Scientist: The target is an acyl carrier protein from an unclassified Streptomyces, possibly just one domain of it. What site does our 66-residue minibinder face?

Target sequence: MRSPLSVGGGILRILSKVFVTPEKSMSFDELKDIMIAMGIPDSDIRLDASREEAGLDSIAVVELALLLRSERGLQVTEDELAAAGTIGDVAALVAVR

Starting binder: QTVEKVIAYIRRKGSRHARRRADEIYRLYNAGELGFEFDYSEEELKNDRIIREIWRKMLEKLYRLR

Folding the sequences together gives this model.
């Protein structure tokens, strides 16, 4: 585990011990960082943006699913991402994992 | 050849970041640093789901290299 407060890993674990913390959840800020690393402009990453406005077409979701798995161990599928209508829907997928 | 067809598809239909990845993969492929063993028919390559599956495999290999 990367520490929950270091950005190289799970820096959040220290303060969340008061509540049961989902082991494989991700915040919107963490999701946004991954999308920026893919090359999606910061300004296109809004909760109310459609996947198309953010450039997350059927090709881009392939890479996003890979990165979610490799960076955070999240098992979000390409089909689940493709079914999300907005970035807010994508954020909800990663928040409940 | 499957690799060239998939790269051309991504370059034509992909967003900016997808095209950057396609260029990166194709460069490494041409340099002999990435190899692929794909056996898909021309008819199969008309199916977008199959193209995405091949693209996933290419990306998986790229990320293992890095």
């Amino acid at each position: 585990m990367r520490s929950p407060l270091s950005v190289g890993g799970g820096i959040l674990r220290i303060l969340s011990k008061v509540f049961v913390t989902p082991e494989k959840s991700m915040s919107f800020d963490e999701l946004k960082d991954i999308m920026i690393a893919m090359g999606i402009p910061d300004s296109d990453i809004r909760l109310d943006a459609s996947r198309e406005e953010a450039g997350l077409d059927s090709i881009a979701v392939v890479e996003l699913a890979l990165l979610l798995r490799s960076e955070r161990g999240l098992q979000v599928t390409e089909d689940e991402l493709a079914a999300a209508g907005t970035i807010g829907d994508v954020a909800a997928l990663v928040a409940v994992r | 050849q499957t690799v060239e067809k998939v790269i051309a598809y991504i370059r034509r239909k992909g967003s900016r970041h997808a095209r950057r990845r396609a260029d990166e993969i194709y460069r490494l492929y041409n340099a002999g640093e990435l190899g692929f063993e794909f056996d898909y028919s021309e008819e199969e390559l008309k199916n977008d789901r199959i193209i995405r599956e091949i693209w996933r495999k290419m990306l998986e290999k790229l990320y293992r290299l890095r």

Colleague: A mostly helical surface, where the target's hydrophobic Ile59, Val62, Leu66 and Leu67 lie among acidic Asp57, Glu63 and Glu78. Every structure and binding verdict here comes from computation rather than experiment.

Scientist: The first mutant is H17N/R20H, in binder helix 2. His17 rests against target Met38, Gly39 and Ile40, while Arg20 grazes that glycine. Does this weaken binding?

Colleague: No, predicted binding looks unaffected, so the starting design remains our baseline. Asn17 loses target Ile40 but hydrogen-bonds to target Glu63 and the Met38 backbone, perhaps an even trade. His20 makes no lasting contact.

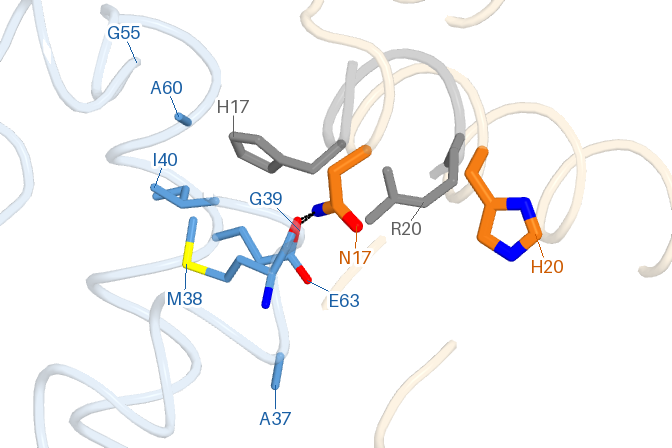
H17N/R20H near target Met38, Gly39, Ile40 and Glu63, with old side chains gray, new ones orange and target residues blue. Dashes in these pictures mark polar contacts in a single prediction; a bond that most other predictions lack is treated as absent in the text.

Scientist: R21I/W55E replaces Arg21 in helix 2, salt-bridged to target Glu63, and Trp55 in helix 4, packed against target Val62. Is binding lower or higher?

Colleague: Lower, in the prediction. Both new side chains only brush the target, and the binder shifts, with its Arg20 taking over the salt bridge. Putting a carboxylate beside hydrophobic residues may add to the cost of losing Arg21.

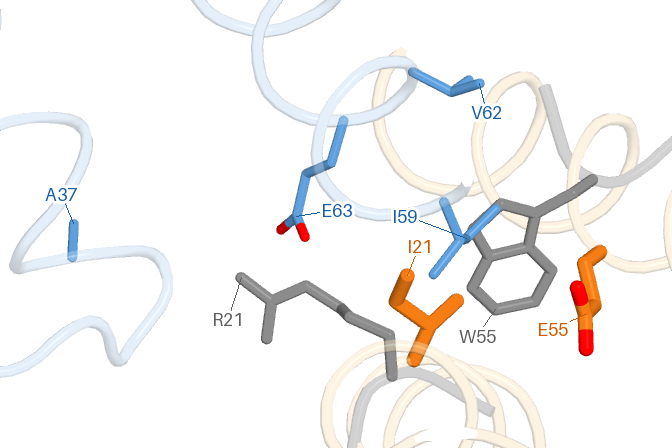
R21I/W55E with target Ile59, Val62 and Glu63.

Scientist: W55M/Y63M changes that tryptophan and Tyr63, also in helix 4, which hydrogen-bonds to target Glu63 and lies against target Leu66 and Leu67. Could it boost affinity?

Colleague: No, it is expected to reduce it. Met55 meets target Ile59 instead of Val62. Met63 keeps both leucine contacts but has no hydroxyl for the hydrogen bond, so hydrophobicity alone seems insufficient.

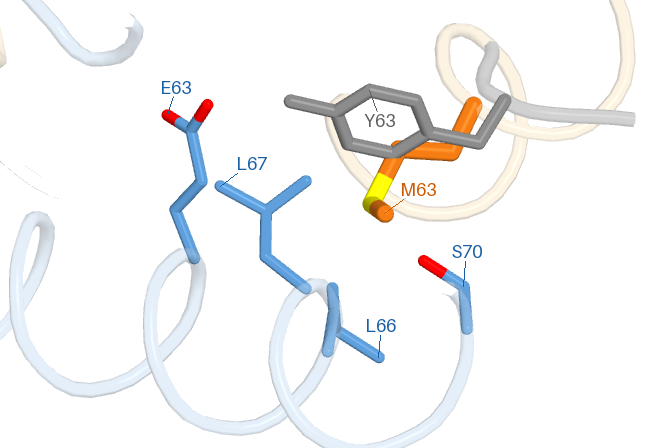
Y63M with target Glu63, Leu66 and Leu67.

Scientist: L59F/Y63S alters the same tyrosine and binder Leu59, which sits in helix 4 against target Glu63 and Leu66. Does it weaken binding?

Colleague: Yes, predicted binding falls sharply. No reliable placement of the binder emerges, so there are no contacts to read. Phenylalanine might crowd the interface, while serine is probably too short to replace tyrosine.

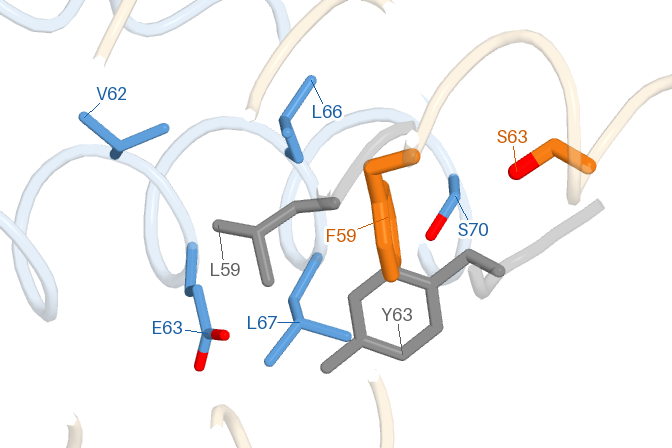
L59F/Y63S with target Val62, Glu63, Leu66 and Leu67.

Scientist: R21N/R52T removes the bridge to target Glu63 and shortens Arg52, which reaches from helix 4 to target Ser58 and Val62. Is binding lower or higher?

Colleague: It is computed to be lower. Asn21 still hydrogen-bonds to the glutamate, but Thr52 hardly reaches the valine. Lost charge pairing and reduced packing could both contribute.

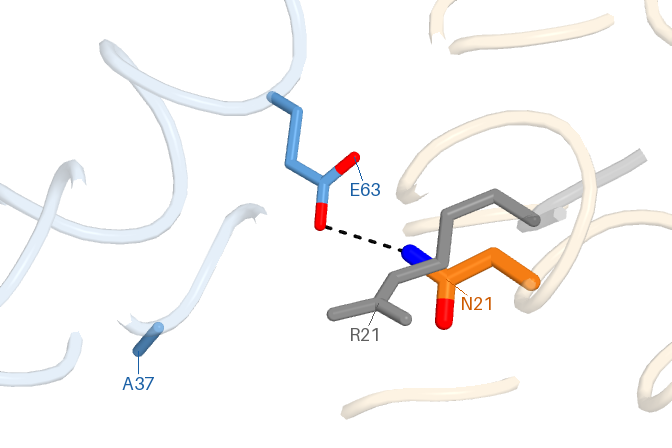
R21N with target Ala37 and Glu63.

Scientist: R21F/E60R changes the bridging Arg21 and helix 4's Glu60, which leans on target Leu66. Could it boost binding?

Colleague: No, modelled binding drops. In a shifted pose, Phe21 meets target Leu66 and Leu67, and Arg60 pairs with target Glu78. Binder Arg52 and Arg56 both leave target Val62, so the new contacts apparently fail to repay the old.

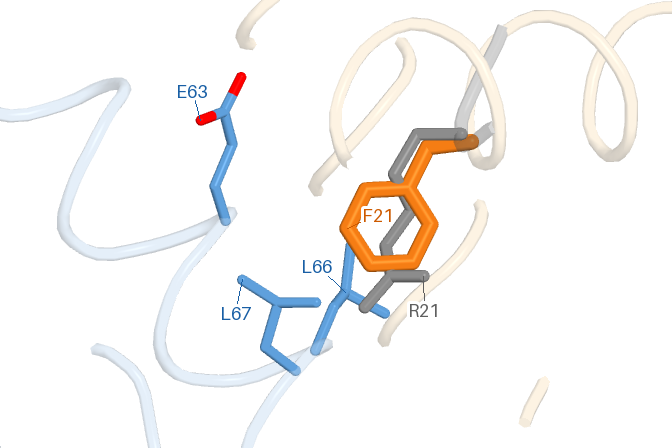
R21F with target Glu63, Leu66 and Leu67, the old binder overlaid on the new pose.

Scientist: In helix 4, Arg56 touches target Val62 and forms a salt bridge with target Glu78, while Tyr63 holds target Glu63, Leu66 and Leu67. Does R56K/Y63R weaken binding?

Colleague: Yes, it is predicted to. Lys56 keeps the valine contact without the bridge, and Arg63 merely skims target Ser70. Positive charge probably helps only where it can reach a partner.

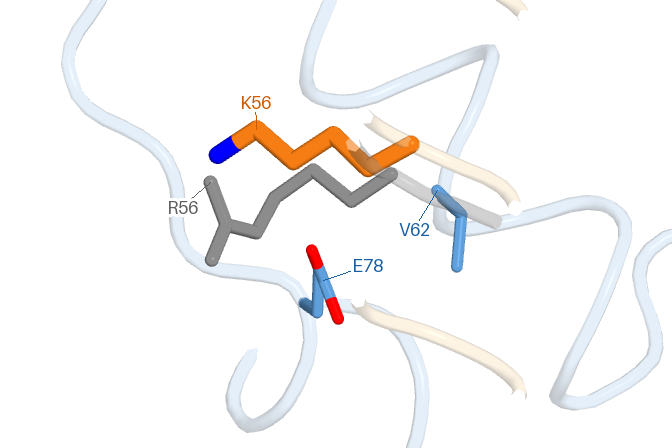
R56K with target Val62 and Glu78.

Scientist: R21Q/L59F replaces two binder residues touching target Glu63, the leucine also touching target Leu66. Is binding lower or higher?

Colleague: Far lower by prediction, with no dependable bound arrangement. Both mutants containing Phe59 behave this way, suggesting the ring fits poorly, though neither isolates it.

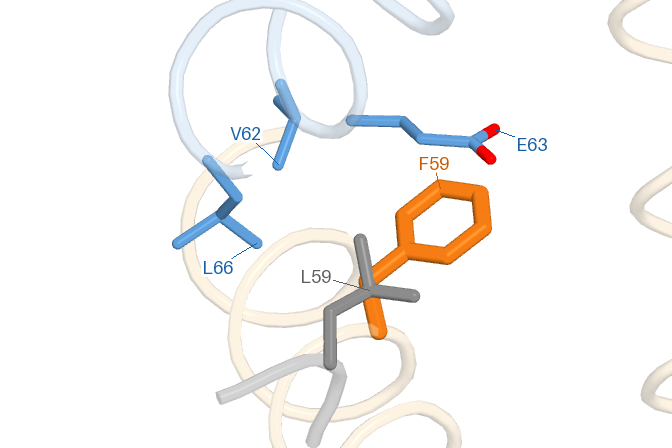
L59F with target Val62, Glu63 and Leu66.

Scientist: Y9R/G14S changes Tyr9 in helix 1, resting on target Ile59, and loop residue Gly14, which grazes target Asp57 and Ile59. Could it boost binding?

Colleague: Yes, predicted binding improves, and this becomes the baseline. Arg9 has no stable contact, but Ser14 and Trp55 now pack against target Ile59, and binder Ser15 against target Gly55. Serine may steady the loop, although the two mutations' effects cannot be separated.

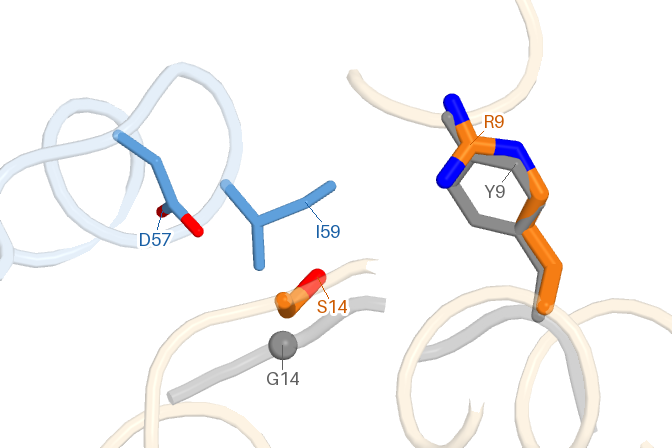
Y9R/G14S with target Asp57 and Ile59.

Scientist: That loop's Ser15 hydrogen-bonds to the target's Gly55 backbone and, through its own backbone, to target Asp57. Arg21 still pairs with target Glu63. Does S15R/R21F weaken binding?

Colleague: Yes, greatly, in the model. The binder moves, Arg15 only brushes the serine's partners, and Phe21 settles on target Ile59. Losing two polar anchors probably outweighs the hydrogen bonds gained elsewhere.

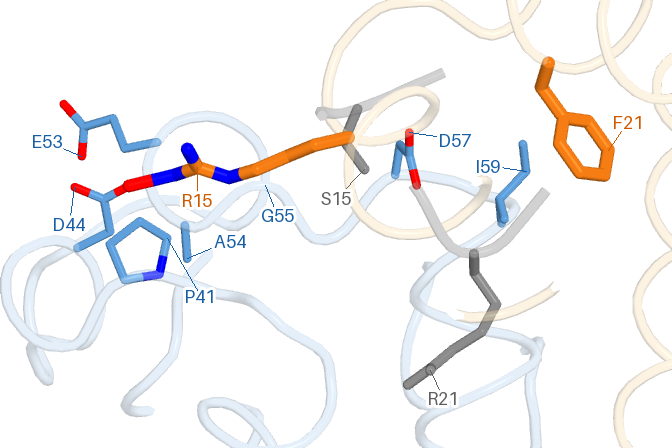
S15R/R21F with target Gly55, Asp57 and Ile59.

Scientist: R9Y/D48E restores the helix 1 tyrosine and lengthens Asp48 in helix 4. Neither outgoing residue touches the target consistently. Is binding lower or higher?

Colleague: Higher, as modelled, and both mutations join the baseline. Tyr9 regains target Ile59, while Glu48 hydrogen-bonds to target Ser58, plausibly because its extra methylene supplies the reach. Either contact could account for the gain.

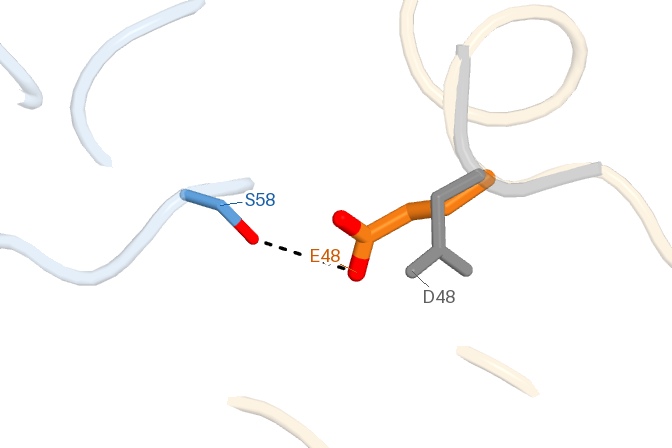
D48E with target Ser58.

Scientist: R21E/R52E reverses two charges. Arg21 pairs with target Glu63, and Arg52 now pairs with target Glu78 besides touching Ser58 and Val62 there. Could it boost affinity?

Colleague: No, predicted affinity collapses, and no trustworthy pose remains. The likely cause is repulsion, with acids facing acids where two salt bridges stood.

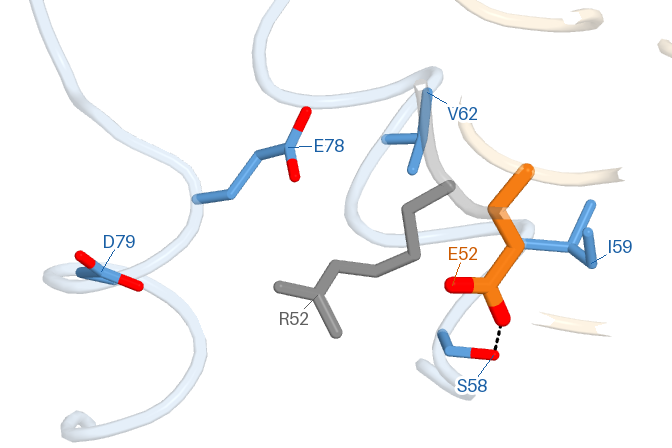
R52E with target Ser58, Val62, Glu78 and Asp79.

Scientist: K13N/I51A changes two peripheral residues: Lys13 in helix 1 grazes target Asp57, and Ile51 in helix 4 grazes target Ile59. Does it weaken binding?

Colleague: Yes, the computed loss is large. Asn13 stays peripheral and Ala51 makes no steady contact. Binder Glu48, Arg52 and Trp55 lose target Ser58, Glu78 and Ile59, respectively, so Ile51 may help position helix 4.

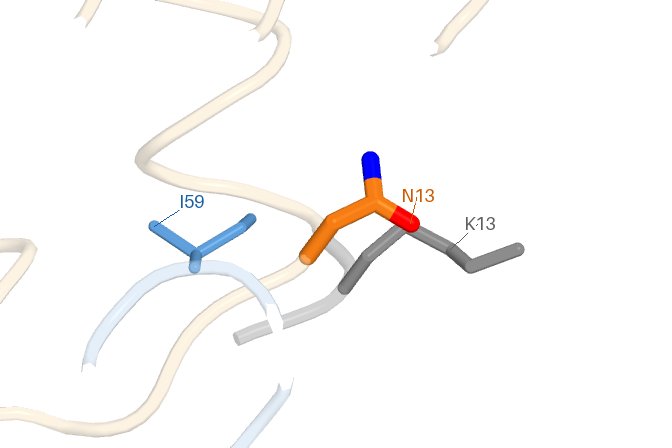
K13N with target Ile59.

Scientist: R21L/I51M replaces that same isoleucine and the arginine bridging to target Glu63. Is binding lower or higher?

Colleague: Much lower, the prediction says. Leu21 touches the glutamate but cannot pair with its charge, and Met51 has no lasting contact. Binder Ser15 also loses target Gly55, and binder His17 loses target Ile40, suggesting the disturbance spreads.

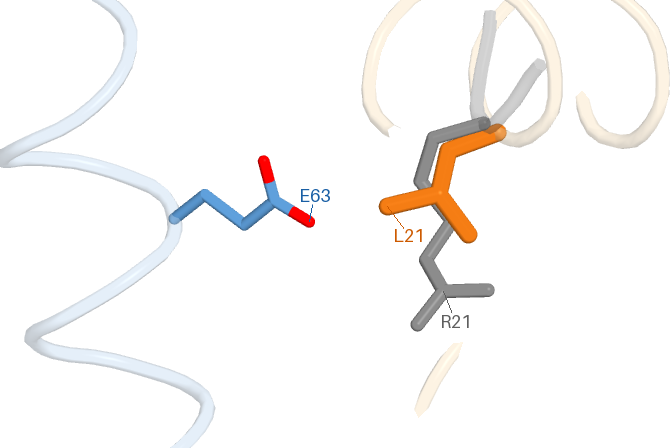
R21L with target Glu63, the old binder overlaid on the new pose.

Scientist: S14G/A18P changes loop residue Ser14, packed against target Ile59, and Ala18 in helix 2, which just reaches it. Could this boost binding?

Colleague: No, expected binding falls steeply. Gly14 loses the contact, Pro18 only skims target Asp57 and Ile59, and the pose shifts, separating binder Tyr9 from that isoleucine. Glycine may loosen the loop while proline distorts the helix.

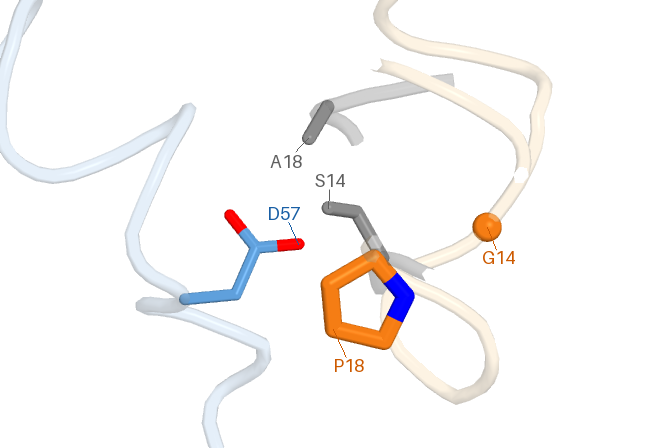
S14G/A18P with target Asp57, the old binder overlaid on the new pose.

Scientist: R52L/Y63H returns to helix 4, where Arg52 contacts target Ser58, Val62 and Glu78, and Tyr63 contacts target Glu63, Leu66 and Leu67. Does it weaken binding?

Colleague: Yes, by a wide predicted margin. His63 keeps the hydrogen bond and both leucine contacts, whereas Leu52 only grazes target Ile59, and binder Glu48 loses target Ser58. That points toward the missing arginine without clearing the histidine.

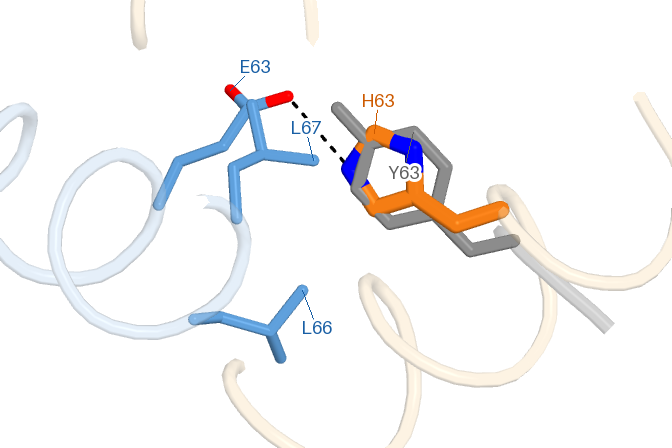
Y63H with target Glu63, Leu66 and Leu67.

Scientist: K13N/A18V changes Lys13 in helix 1 and Ala18 in helix 2, which lightly touch target Asp57 and Ile59, respectively. Is binding lower or higher?

Colleague: It is predicted to be higher, making this the baseline. Asn13 still just brushes the aspartate, while Val18 packs against target Ile59 and Ala60, plausibly filling space that alanine leaves empty. Valine's effect is not isolated, but the result also suggests I51A drives the loss in K13N/I51A.

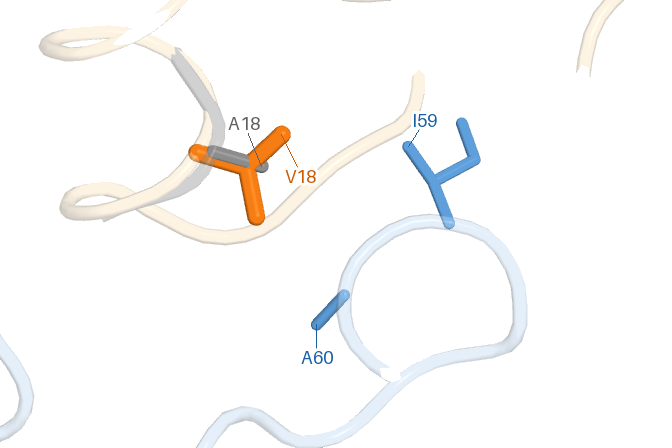
A18V with target Ile59 and Ala60.

Scientist: In helix 4, Glu48 hydrogen-bonds to target Ser58, and Leu59 now rests on target Val62 and Glu63. Could E48A/L59E boost affinity?

Colleague: No, computed affinity is far lower, and the binder has no convincing placement. Alanine cannot make that hydrogen bond, and the new glutamate would probably bury a charge beside a target acid.

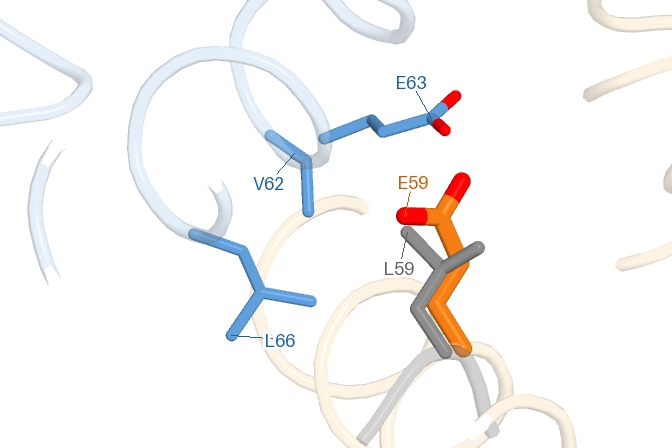
L59E with target Val62, Glu63 and Leu66.

Scientist: In helix 2, His17 touches target Gly39 and Ile40 and hydrogen-bonds to the target's Gly55 backbone. In helix 4, Trp55 covers target Ile59 and Val62. Does H17R/W55Y weaken binding?

Colleague: Yes, severely, in the prediction. Tyr55 keeps both partners, and Arg17 loses the backbone bond but adds target Pro41 and a salt bridge to target Asp44. These contacts do not readily explain so large a drop.

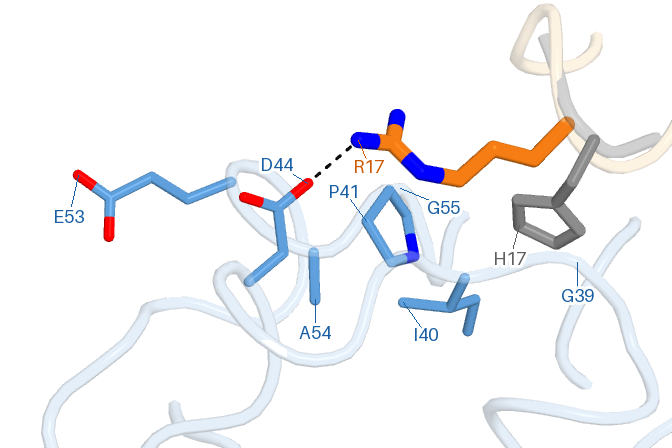
H17R with target Gly39, Ile40, Pro41, Asp44 and Gly55.

Scientist: Which design comes out best overall?

Colleague: The baseline carrying K13N/G14S/A18V/D48E relative to the start. It is predicted to bind far better than the original, with a confidently modelled interface.

Final binder: QTVEKVIAYIRRNSSRHVRRRADEIYRLYNAGELGFEFDYSEEELKNERIIREIWRKMLEKLYRLR

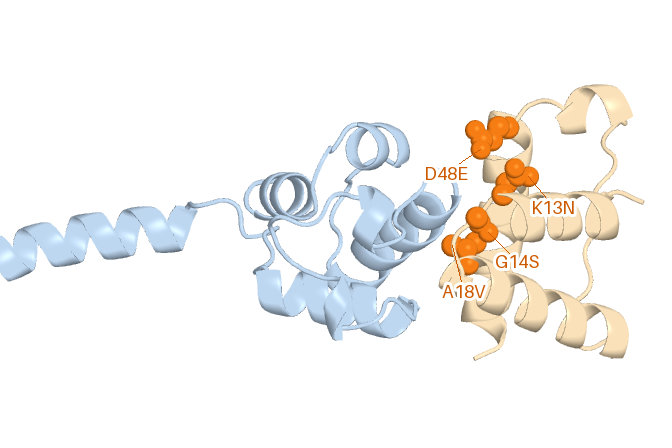
The final complex, with the target pale blue, the binder pale orange and side chains that differ from the start as orange spheres.

Scientist: What does this target want from a binder?

Colleague: The predictions favor close hydrophobic packing bordered by well-placed polar groups. Binder Ile10, Val18 and Trp55 gather around target Ile59. Along helix 4, Trp55 and Leu59 cover target Val62, and Tyr63 lays its ring against target Leu66 and Leu67 while hydrogen-bonding to target Glu63.

They also favor arginines at binder positions 21, 52 and 56, the first pairing with target Glu63 and the others lying over target Val62 near Glu78. At the edges, the preferred design has small serines at loop positions 14 and 15, histidine at 17 beside the target's loops, and a glutamate at 48 long enough to reach target Ser58.

They disfavor replacing Arg21, putting acids at binder positions 21, 52, 55 or 59, and introducing phenylalanine at 59 or proline at 18. Binder Ile51 seems worth keeping despite its slight contact. Because the mutations come in pairs, each of these single-position preferences remains an inference.